Biochemist: The target is a DUF7344 domain-containing protein from Halobellus, and the binder is a nanobody.

Target sequence: MSPASGGEKLSTAEALELLASETRYRLLRAFCESDLGSDARIALPELLETISETSTEGGDGPGSESDRERERLAVELRHNHLPRLDGRDVIDWDTEADTVARGPTFDELRPLVELIDEHGDELPERW

Starting nanobody: QVQLVESGGGLVQSGDSLRLSCTASGRTDDLLSMGWYRQAPGKRRELVADILNTGTEYYADSVKGRFTISRDNTKDTVYLQMNSLKPEDTAVYYCNAWGSDGNPNYWGKGTQVTVSS

Folding the sequences together gives this model.
């Protein structure tokens, strides 16, 4: 259920919980860096490519290692990360068009994303 | 190319059950999941339930405990068993199928479910 009463400010605890996933951090960082644009909508396949650790080389078809990783990421985005971020209005996920944009509470989370990014070398290497 | 055909929608009363089915045809061997979304008037299409080719099931919080997704042995047909229906479940229900990188996101034409109080 999208909270009809959504739009409350994020607590620090909620913000930290949203950032407890490397995948969610990478997604939000991509939006912070303007690679996706502040007002732009990005299609889910392009978002997958942007946040994937492996390059897309036009793979040989289903079953390549990069294809398998993108498949796992796509599943995680659709069933965990996008609903969670969209449910707190951090992103705006249009499920019919399969596009994502910044949501109204994105800027409340941005300072933490930028802090993590600025201090990345000082953090534990494992998420 | 994948085509999705839904059936099973209708008008029911609050508390009733309904079972939707969706059959995929065409090039279905690359699909990662099949599932159901719904769209009420004035709202966006939202996930209801999804089942992966591995058998893993996902449900929206609003339907957990009331709806069950399942798949036949061929993996080309999925079912949504909807129990304890509420007026809030009134929507057009769309079958959805999708794959990984490079596969399009496929939609059925939808089937109306109307739950009267």
């Amino acid at each position: 259920m999208s909270p009809a009463s959504g739009g409350e400010k994020l607590s620090t605890a909620e913000a930290l919980e949203l950032l407890a996933s490397e995948t969610r951090y990478r997604l939000l960082r991509a939006f912070c860096e303007s690679d996706l644009g502040s007002d732009a909508r990005i299609a889910l396949p392009e978002l997958l490519e942007t946040i994937s650790e492996t390059s897309t080389e036009g793979g040989d078809g289903p079953g390549s290692e990069s294809d398998r990783e993108r498949e796992r990421l796509a599943v995680e985005l659709r069933h965990n990360h996008l609903p969670r971020l969209d449910g707190r209005d951090v992103i705006d996920w249009d499920t019919e068009a399969d596009t994502v944009a910044r949501g109204p509470t994105f800027d409340e989370l941005r300072p933490l994303v930028e802090l993590i990014d600025e201090h990345g070398d000082e953090l534990p290497e494992r998420w | 190319q994948v085509q999705l055909v839904e059936s099973g929608g209708g008008l029911v009363q609050s508390g009733d059950s309904l079972r939707l089915s969706c059959t995929a045809s065409g090039r279905t061997d690359d699909l990662l999941s099949m599932g159901w979304y719904r769209q009420a008037p004035g709202k966006r299409r939202e996930l209801v339930a999804d089942i992966l080719n591995t058998g893993t099931e996902y449900y929206a919080d609003s339907v957990k405990g009331r709806f069950t997704i399942s798949r036949d042995n061929t993996k080309d047909t999925v079912y949504l068993q909807m129990n304890s229906l509420k007026p809030e479940d009134t929507a057009v229900y769309y079958c959805n199928a999708w794959g990984s990188d490079g596969n399009p996101n496929y939609w059925g034409k939808g089937t109306q479910v109307t739950v009267s109080s």

Where do they meet?

Structural biologist: On a helical surface and the neighboring strands and loop. Every structure and binding effect we discuss is computed, not measured. Numbering is sequential along each chain, without an antibody scheme.

Biochemist: What does the nanobody variant Tyr58Arg/Asn105Glu do?

Structural biologist: In CDR2, Tyr58 rests against target Val75 and His79; in CDR3, Asn105 grazes target Arg78, Thr95 and Asp98. Predicted affinity is much lower, with no reliable binding pose. Losing the ring or placing an acid near target Asp98 could be responsible.

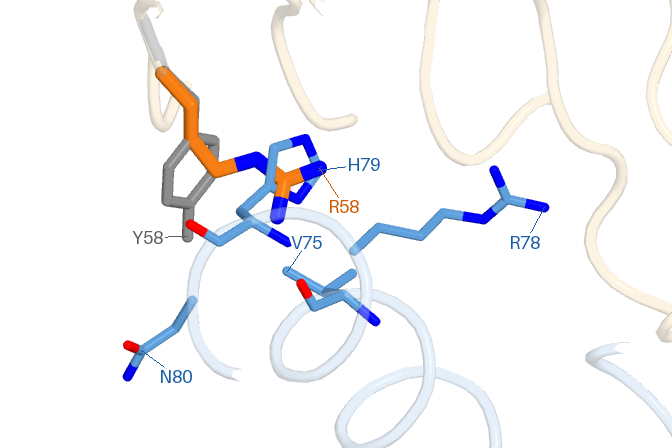
Tyr58Arg overlaid on the baseline pose near target Val75 and His79, with the old side chain gray, the new orange and target residues blue. Here and below, any dashes link polar atoms that lie close in one sampled model; the text follows the consensus of the predictions, so the two can differ.

Biochemist: And Thr54Asp/Gly99Asp/Asn105Leu?

Structural biologist: Thr54 and Gly99 have no consistent partners, and Asn105 has only those light contacts. This is expected to be a stronger binder and becomes the baseline. Leu105 lies against target Asp98, which may help, although binder Ser100 loses its hydrogen bond to target Glu71. Neither new aspartate makes steady contact.

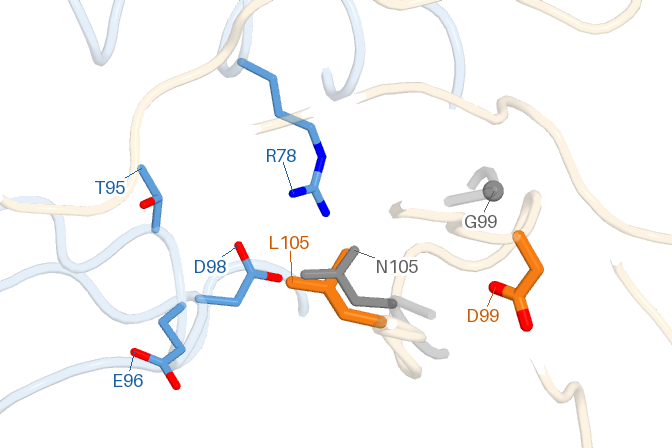
Asn105Leu and Gly99Asp with target Arg78, Thr95, Glu96 and Asp98.

Biochemist: What about Tyr58Val/Ser100Gly?

Structural biologist: Tyr58 covers target Val75 and His79, while Ser100 touches target Glu71. The modelled interaction gets much weaker, and the pose is uncertain. Valine may lack the ring's reach, and glycine may loosen CDR3.

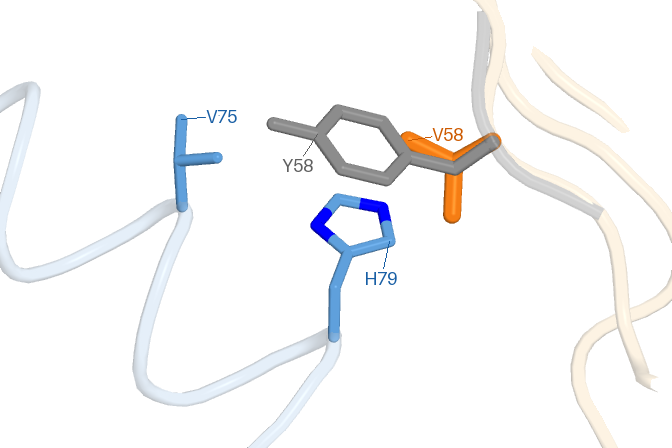
Tyr58Val overlaid on the baseline pose beside target Val75 and His79.

Biochemist: How does Leu52Ser/Gly102Arg fare?

Structural biologist: Leu52 in CDR2 meets target Val75; Gly102 in CDR3 brushes target Pro45, Arg78 and Asp98. The pair is expected to reduce affinity sharply, leaving no dependable pose. Serine gives up hydrophobic surface, and arginine might repel target Arg78.

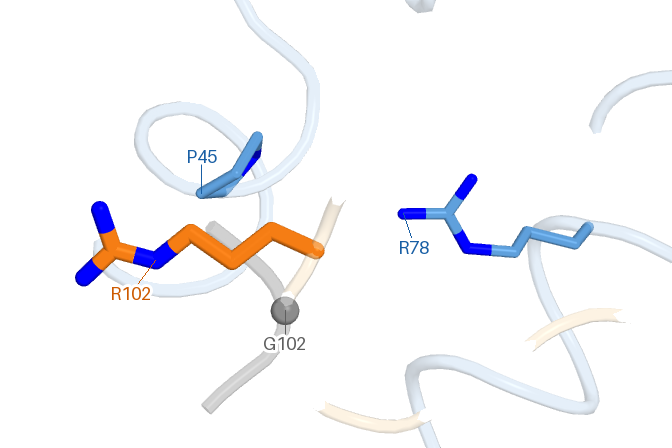
Gly102Arg with target Pro45 and Arg78.

Biochemist: And Asp50Gly/Trp98Tyr/Gly102Phe?

Structural biologist: Asp50 in CDR2 hydrogen-bonds to target His79, Trp98 in CDR3 spans target Ala74, Val75 and Arg78, and Gly102 makes glancing contacts. The combination is computed to be highly unfavorable. No clear pose emerges, perhaps because it removes a polar anchor and shrinks a broad packing surface.

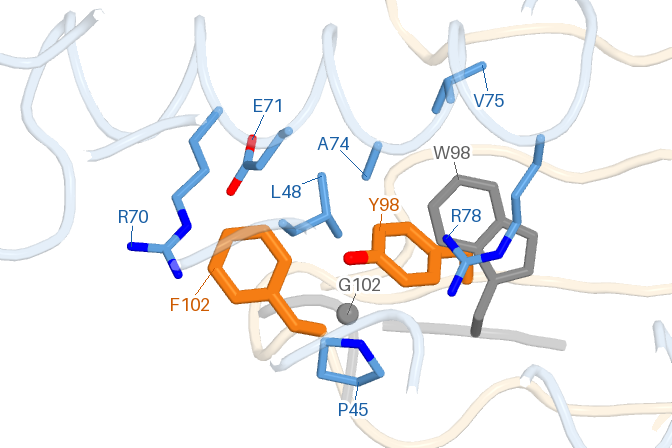
Trp98Tyr and Gly102Phe with target Pro45, Ala74, Val75 and Arg78.

Biochemist: What happens with Asp50Asn/Gly102Met/Asn103Met?

Structural biologist: Asp50 bonds to target His79, while Asn103 and, faintly, Gly102 touch target Pro45. Predicted affinity is far lower, with the placement unresolved. Position 50 may need its charge, or CDR3 may not accommodate two methionines.

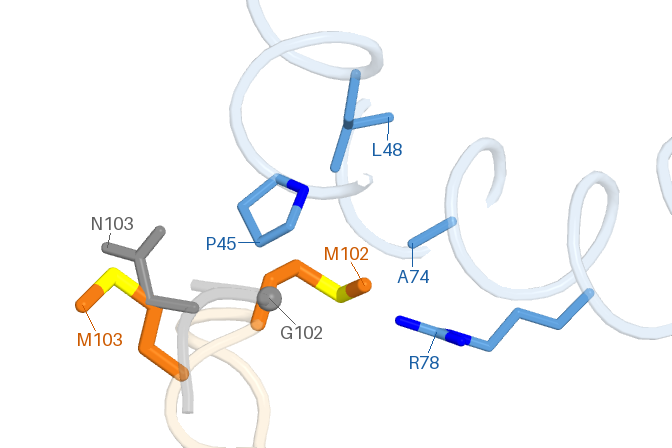
Gly102Met and Asn103Met with target Pro45, Leu48, Ala74 and Arg78.

Biochemist: And Leu32Ile/Tyr58Ser?

Structural biologist: Leu32 in CDR1 leans on target Glu71, and Tyr58 on target Val75 and His79. This is expected to be a much weaker binder, without a trustworthy pose. Ring loss is again a suspect, though isoleucine's branching could contribute.

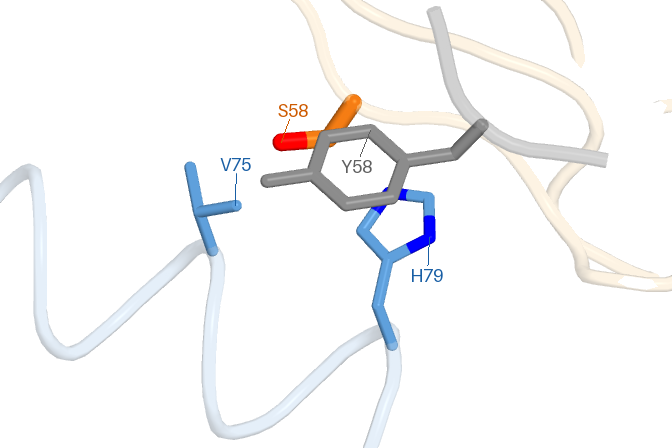
Tyr58Ser with target Val75 and His79.

Biochemist: What of Trp98Asp/Gly102Met/Leu105Trp?

Structural biologist: Trp98 covers target Ala74, Val75 and Arg78, Gly102 skims the surface, and Leu105 meets target Asp98. The modelled interaction gets far weaker, and no pose is convincing. Aspartate probably suits the nonpolar patch poorly, and the larger replacements may add crowding.

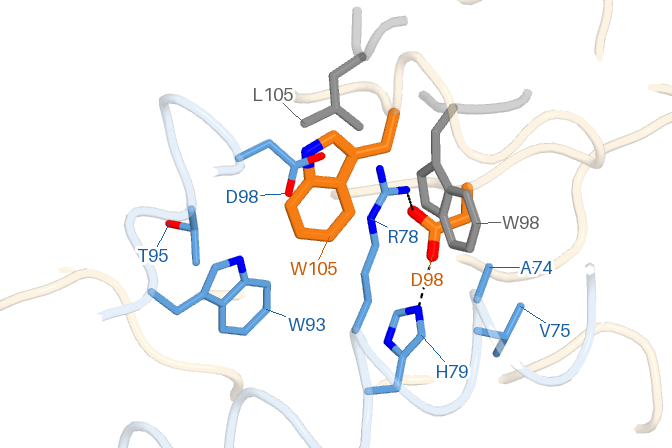
Leu105Trp and Trp98Asp with target Ala74, Val75, Arg78 and Asp98.

Biochemist: And Leu32Tyr/Leu52Phe/Leu105Val?

Structural biologist: These leucines touch target Glu71, Val75 and Asp98, respectively. The changes are computed to be strongly unfavorable, with no settled arrangement. The rings may be too bulky, or valine too short.

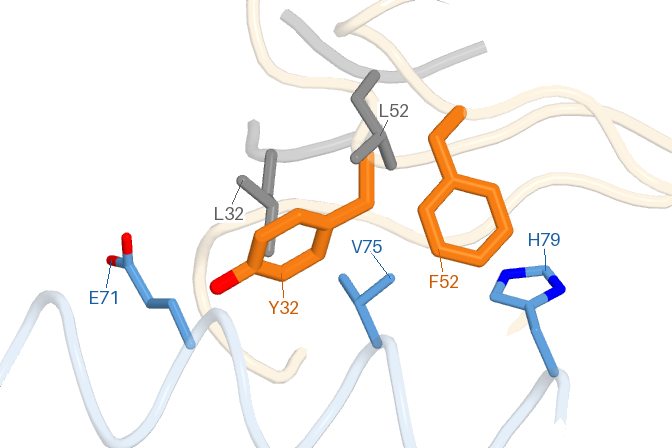
Leu32Tyr and Leu52Phe with target Glu71, Val75 and His79.

Biochemist: How about Leu32Phe/Tyr58Ser/Ser100Ala?

Structural biologist: Leu32 and Ser100 both contact target Glu71; Tyr58 meets target Val75 and His79. Predicted affinity is much lower and the pose unreliable. That fits a need for the ring at 58, although it is never changed alone.

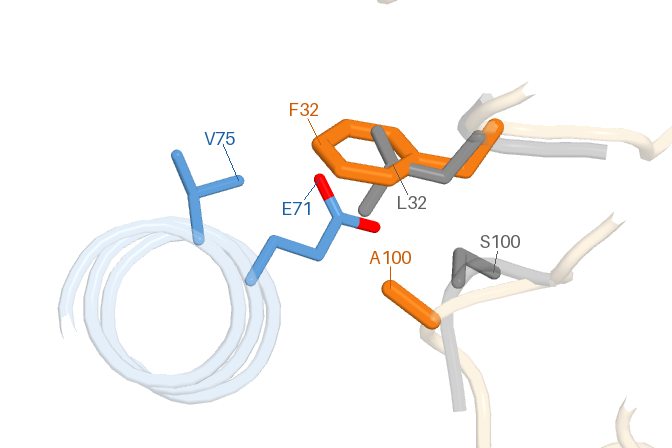
Leu32Phe and Ser100Ala overlaid on the baseline pose near target Glu71 and Val75.

Biochemist: What does Thr56Glu/Glu57Thr/Ser100Ile/Leu105Asn do?

Structural biologist: Thr56 and Glu57 in CDR2 lack steady partners; Ser100 touches target Glu71, and Leu105 target Asp98. The set is expected to enhance affinity and becomes the baseline. Ile100 reaches target Ala74 as well as Glu71, and the restored Asn105 hydrogen-bonds to target Asp98. Target Arg78 gains packing from binder Tyr37, a salt bridge with binder Asp50 and a hydrogen bond with binder Asn96. Extra nonpolar contact and a better-held arginine plausibly share the credit.

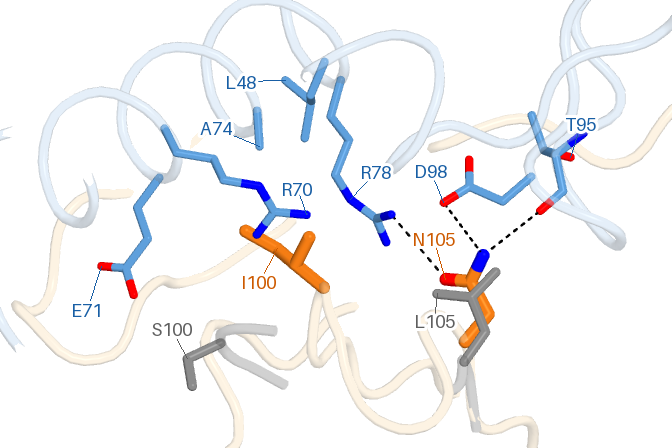
Ser100Ile and Leu105Asn near target Glu71, Ala74, Arg78 and Asp98, with the old binder overlaid on the new pose.

Biochemist: And Asp101Asn/Gly102Glu?

Structural biologist: In CDR3, Asp101 forms a salt bridge with target Arg70, while Gly102 now has no regular partner. The modelled interaction gets stronger, so both changes stay. Asn101 hydrogen-bonds to target Arg70, and Glu102 makes no steady contact. Binder Trp107 gains a hydrogen bond to the backbone of target Glu96, while binder Tyr37 stops packing against target Arg78. Removing the charge at 101 might ease repulsion from target Asp67, its neighbor in the starting design.

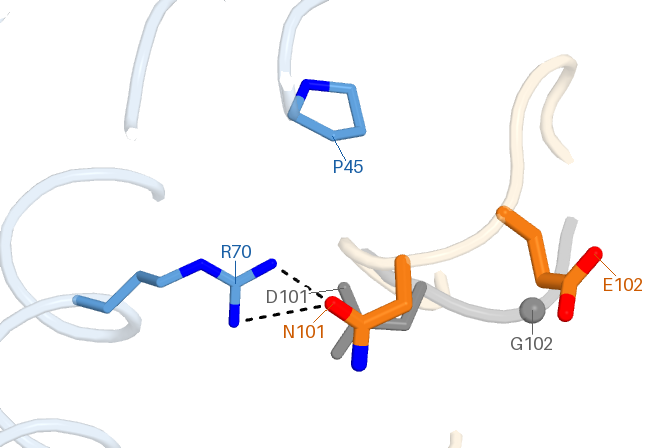
Asp101Asn and Gly102Glu with target Pro45 and Arg70.

Biochemist: What about Glu56Gly/Pro104Lys?

Structural biologist: Glu56 has no stable contact, and Pro104 in CDR3 grazes target Glu96 and Ala97. Predicted affinity is higher, making this the baseline. Neither new residue steadily touches the target, so the cause is unclear and possibly indirect. Binder Leu47 gains contact with target Arg78, and binder Leu52 with target His79. Meanwhile, binder Tyr58 leaves target Val75, and binder Asn101 and Trp107 lose their hydrogen bonds.

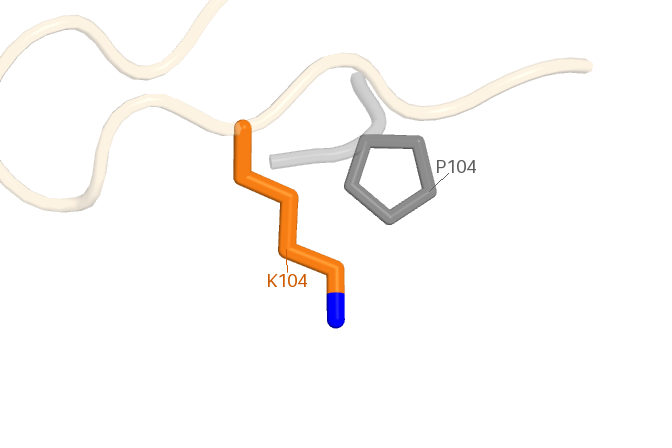
Pro104Lys, with the old binder overlaid on the new pose and no target residue close enough to draw.

Biochemist: And Leu32Glu/Leu52Ile/Tyr58Phe/Asn103Arg?

Structural biologist: Leu32 now only brushes target Glu71 and Val75. Leu52 contacts target Val75 and His79, Tyr58 target His79, and Asn103 target Pro45. This is expected to be a far weaker binder. Glu32 meets target Val75, Ile52 keeps only target His79, and Phe58 touches target His79 and Pro83. Arg103 leaves the proline to graze target Asp67, Arg70 and Glu71. Binder Leu47 shifts from target Arg78 to Pro83, and hydrogen bonds to target Thr95 and Arg78 disappear. The interface seems to slip despite keeping a ring at 58.

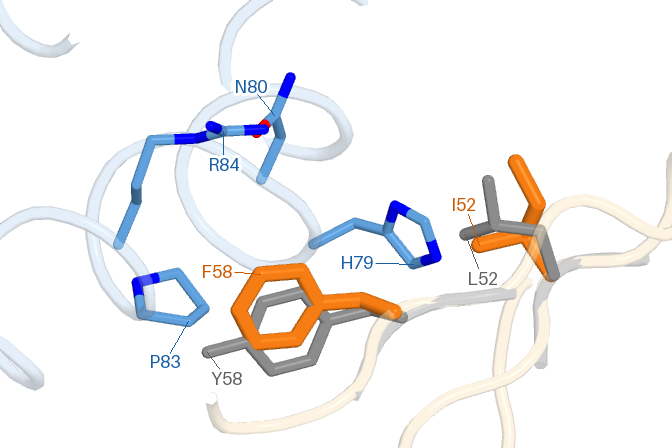
Tyr58Phe and Leu52Ile near target His79 and Pro83, with the old binder overlaid on the new pose.

Biochemist: How does Ser33Val/Asn96Leu/Asn103Arg/Asn105Asp fare?

Structural biologist: Ser33 in CDR1 grazes target Arg78, to which binder Asn96 and Asn105 hydrogen-bond. Asn105 also bonds to target Asp98, and Asn103 touches target Pro45. The changes are expected to reduce affinity greatly, leaving the pose undefined. Leucine's side chain cannot hydrogen-bond, and aspartate may repel target Asp98, so the polar network probably suffers.

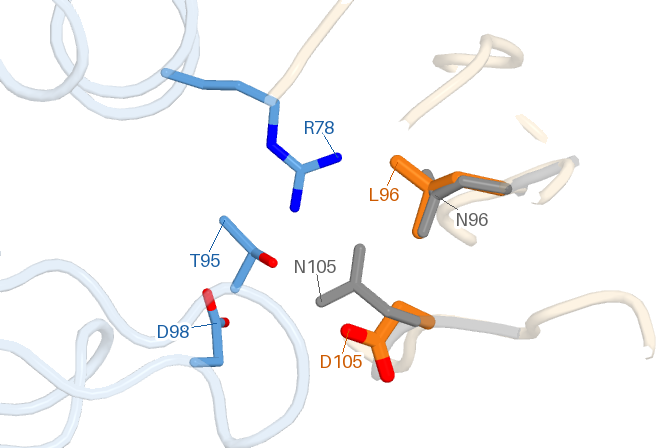
Asn105Asp and Asn96Leu overlaid on the baseline pose near target Arg78, Thr95 and Asp98.

Biochemist: And Trp98Phe/Asn103Leu?

Structural biologist: Trp98 lies across target Ala74, Val75 and Arg78, with Asn103 against target Pro45. The pair is computed to be very unfavorable. Phe98 retains only target Arg78, which loses contact with binder Leu47. Leu103 touches target Pro45 and Leu48, apparently too little to offset the smaller ring's lost coverage.

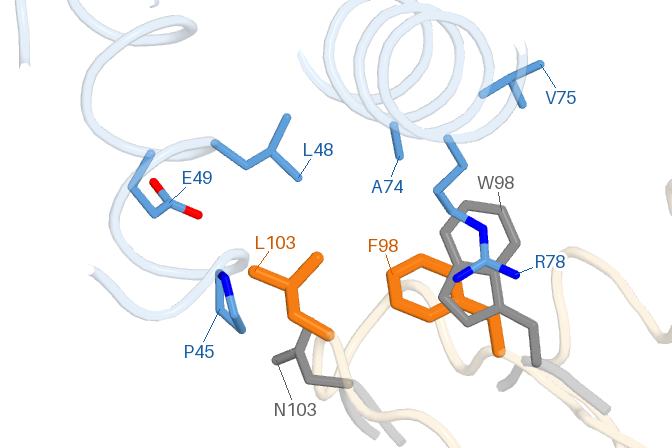
Trp98Phe and Asn103Leu with target Pro45, Leu48, Ala74, Val75 and Arg78.

Biochemist: Which design comes out best overall?

Structural biologist: The baseline reached with Glu56Gly/Pro104Lys. Relative to the start, it carries Thr54Asp/Thr56Gly/Glu57Thr/Gly99Asp/Ser100Ile/Asp101Asn/Gly102Glu/Pro104Lys. Its predicted affinity is far higher, and its interface is modelled with confidence.

Final sequence: QVQLVESGGGLVQSGDSLRLSCTASGRTDDLLSMGWYRQAPGKRRELVADILNDGGTYYADSVKGRFTISRDNTKDTVYLQMNSLKPEDTAVYYCNAWDINENKNYWGKGTQVTVSS

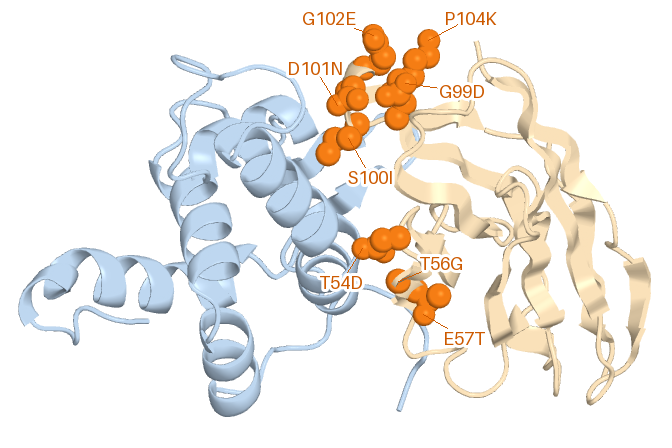
The final complex, with the target pale blue, the binder pale orange and side chains that differ from the start as orange spheres.

Biochemist: So what does this target want from a binder?

Structural biologist: The predictions favor nonpolar cover along the target helix from Glu71 to His79: tryptophan at binder position 98, leucine at 52, tyrosine at 58 and isoleucine at 100. They also favor matched polar partners, with binder Asp50 for target His79, binder Asn96 and Asn105 for target Arg78, and Asn105 also reaching target Asp98.

The binder's framework contributes too: Tyr37 and Leu47 engage target Arg78, while binder Arg44 and Arg45 form salt bridges with target Asp92 and Glu96, respectively.

Because changes come in groups, individual preferences are inferences. Still, the predictions favor varying peripheral binder positions such as 54, 56, 57 and 104, and avoiding smaller residues at 98, loss of the ring at 58, replacement of Leu32, Leu52 or Asn103, and removal of the polar partners of target Arg78 and His79.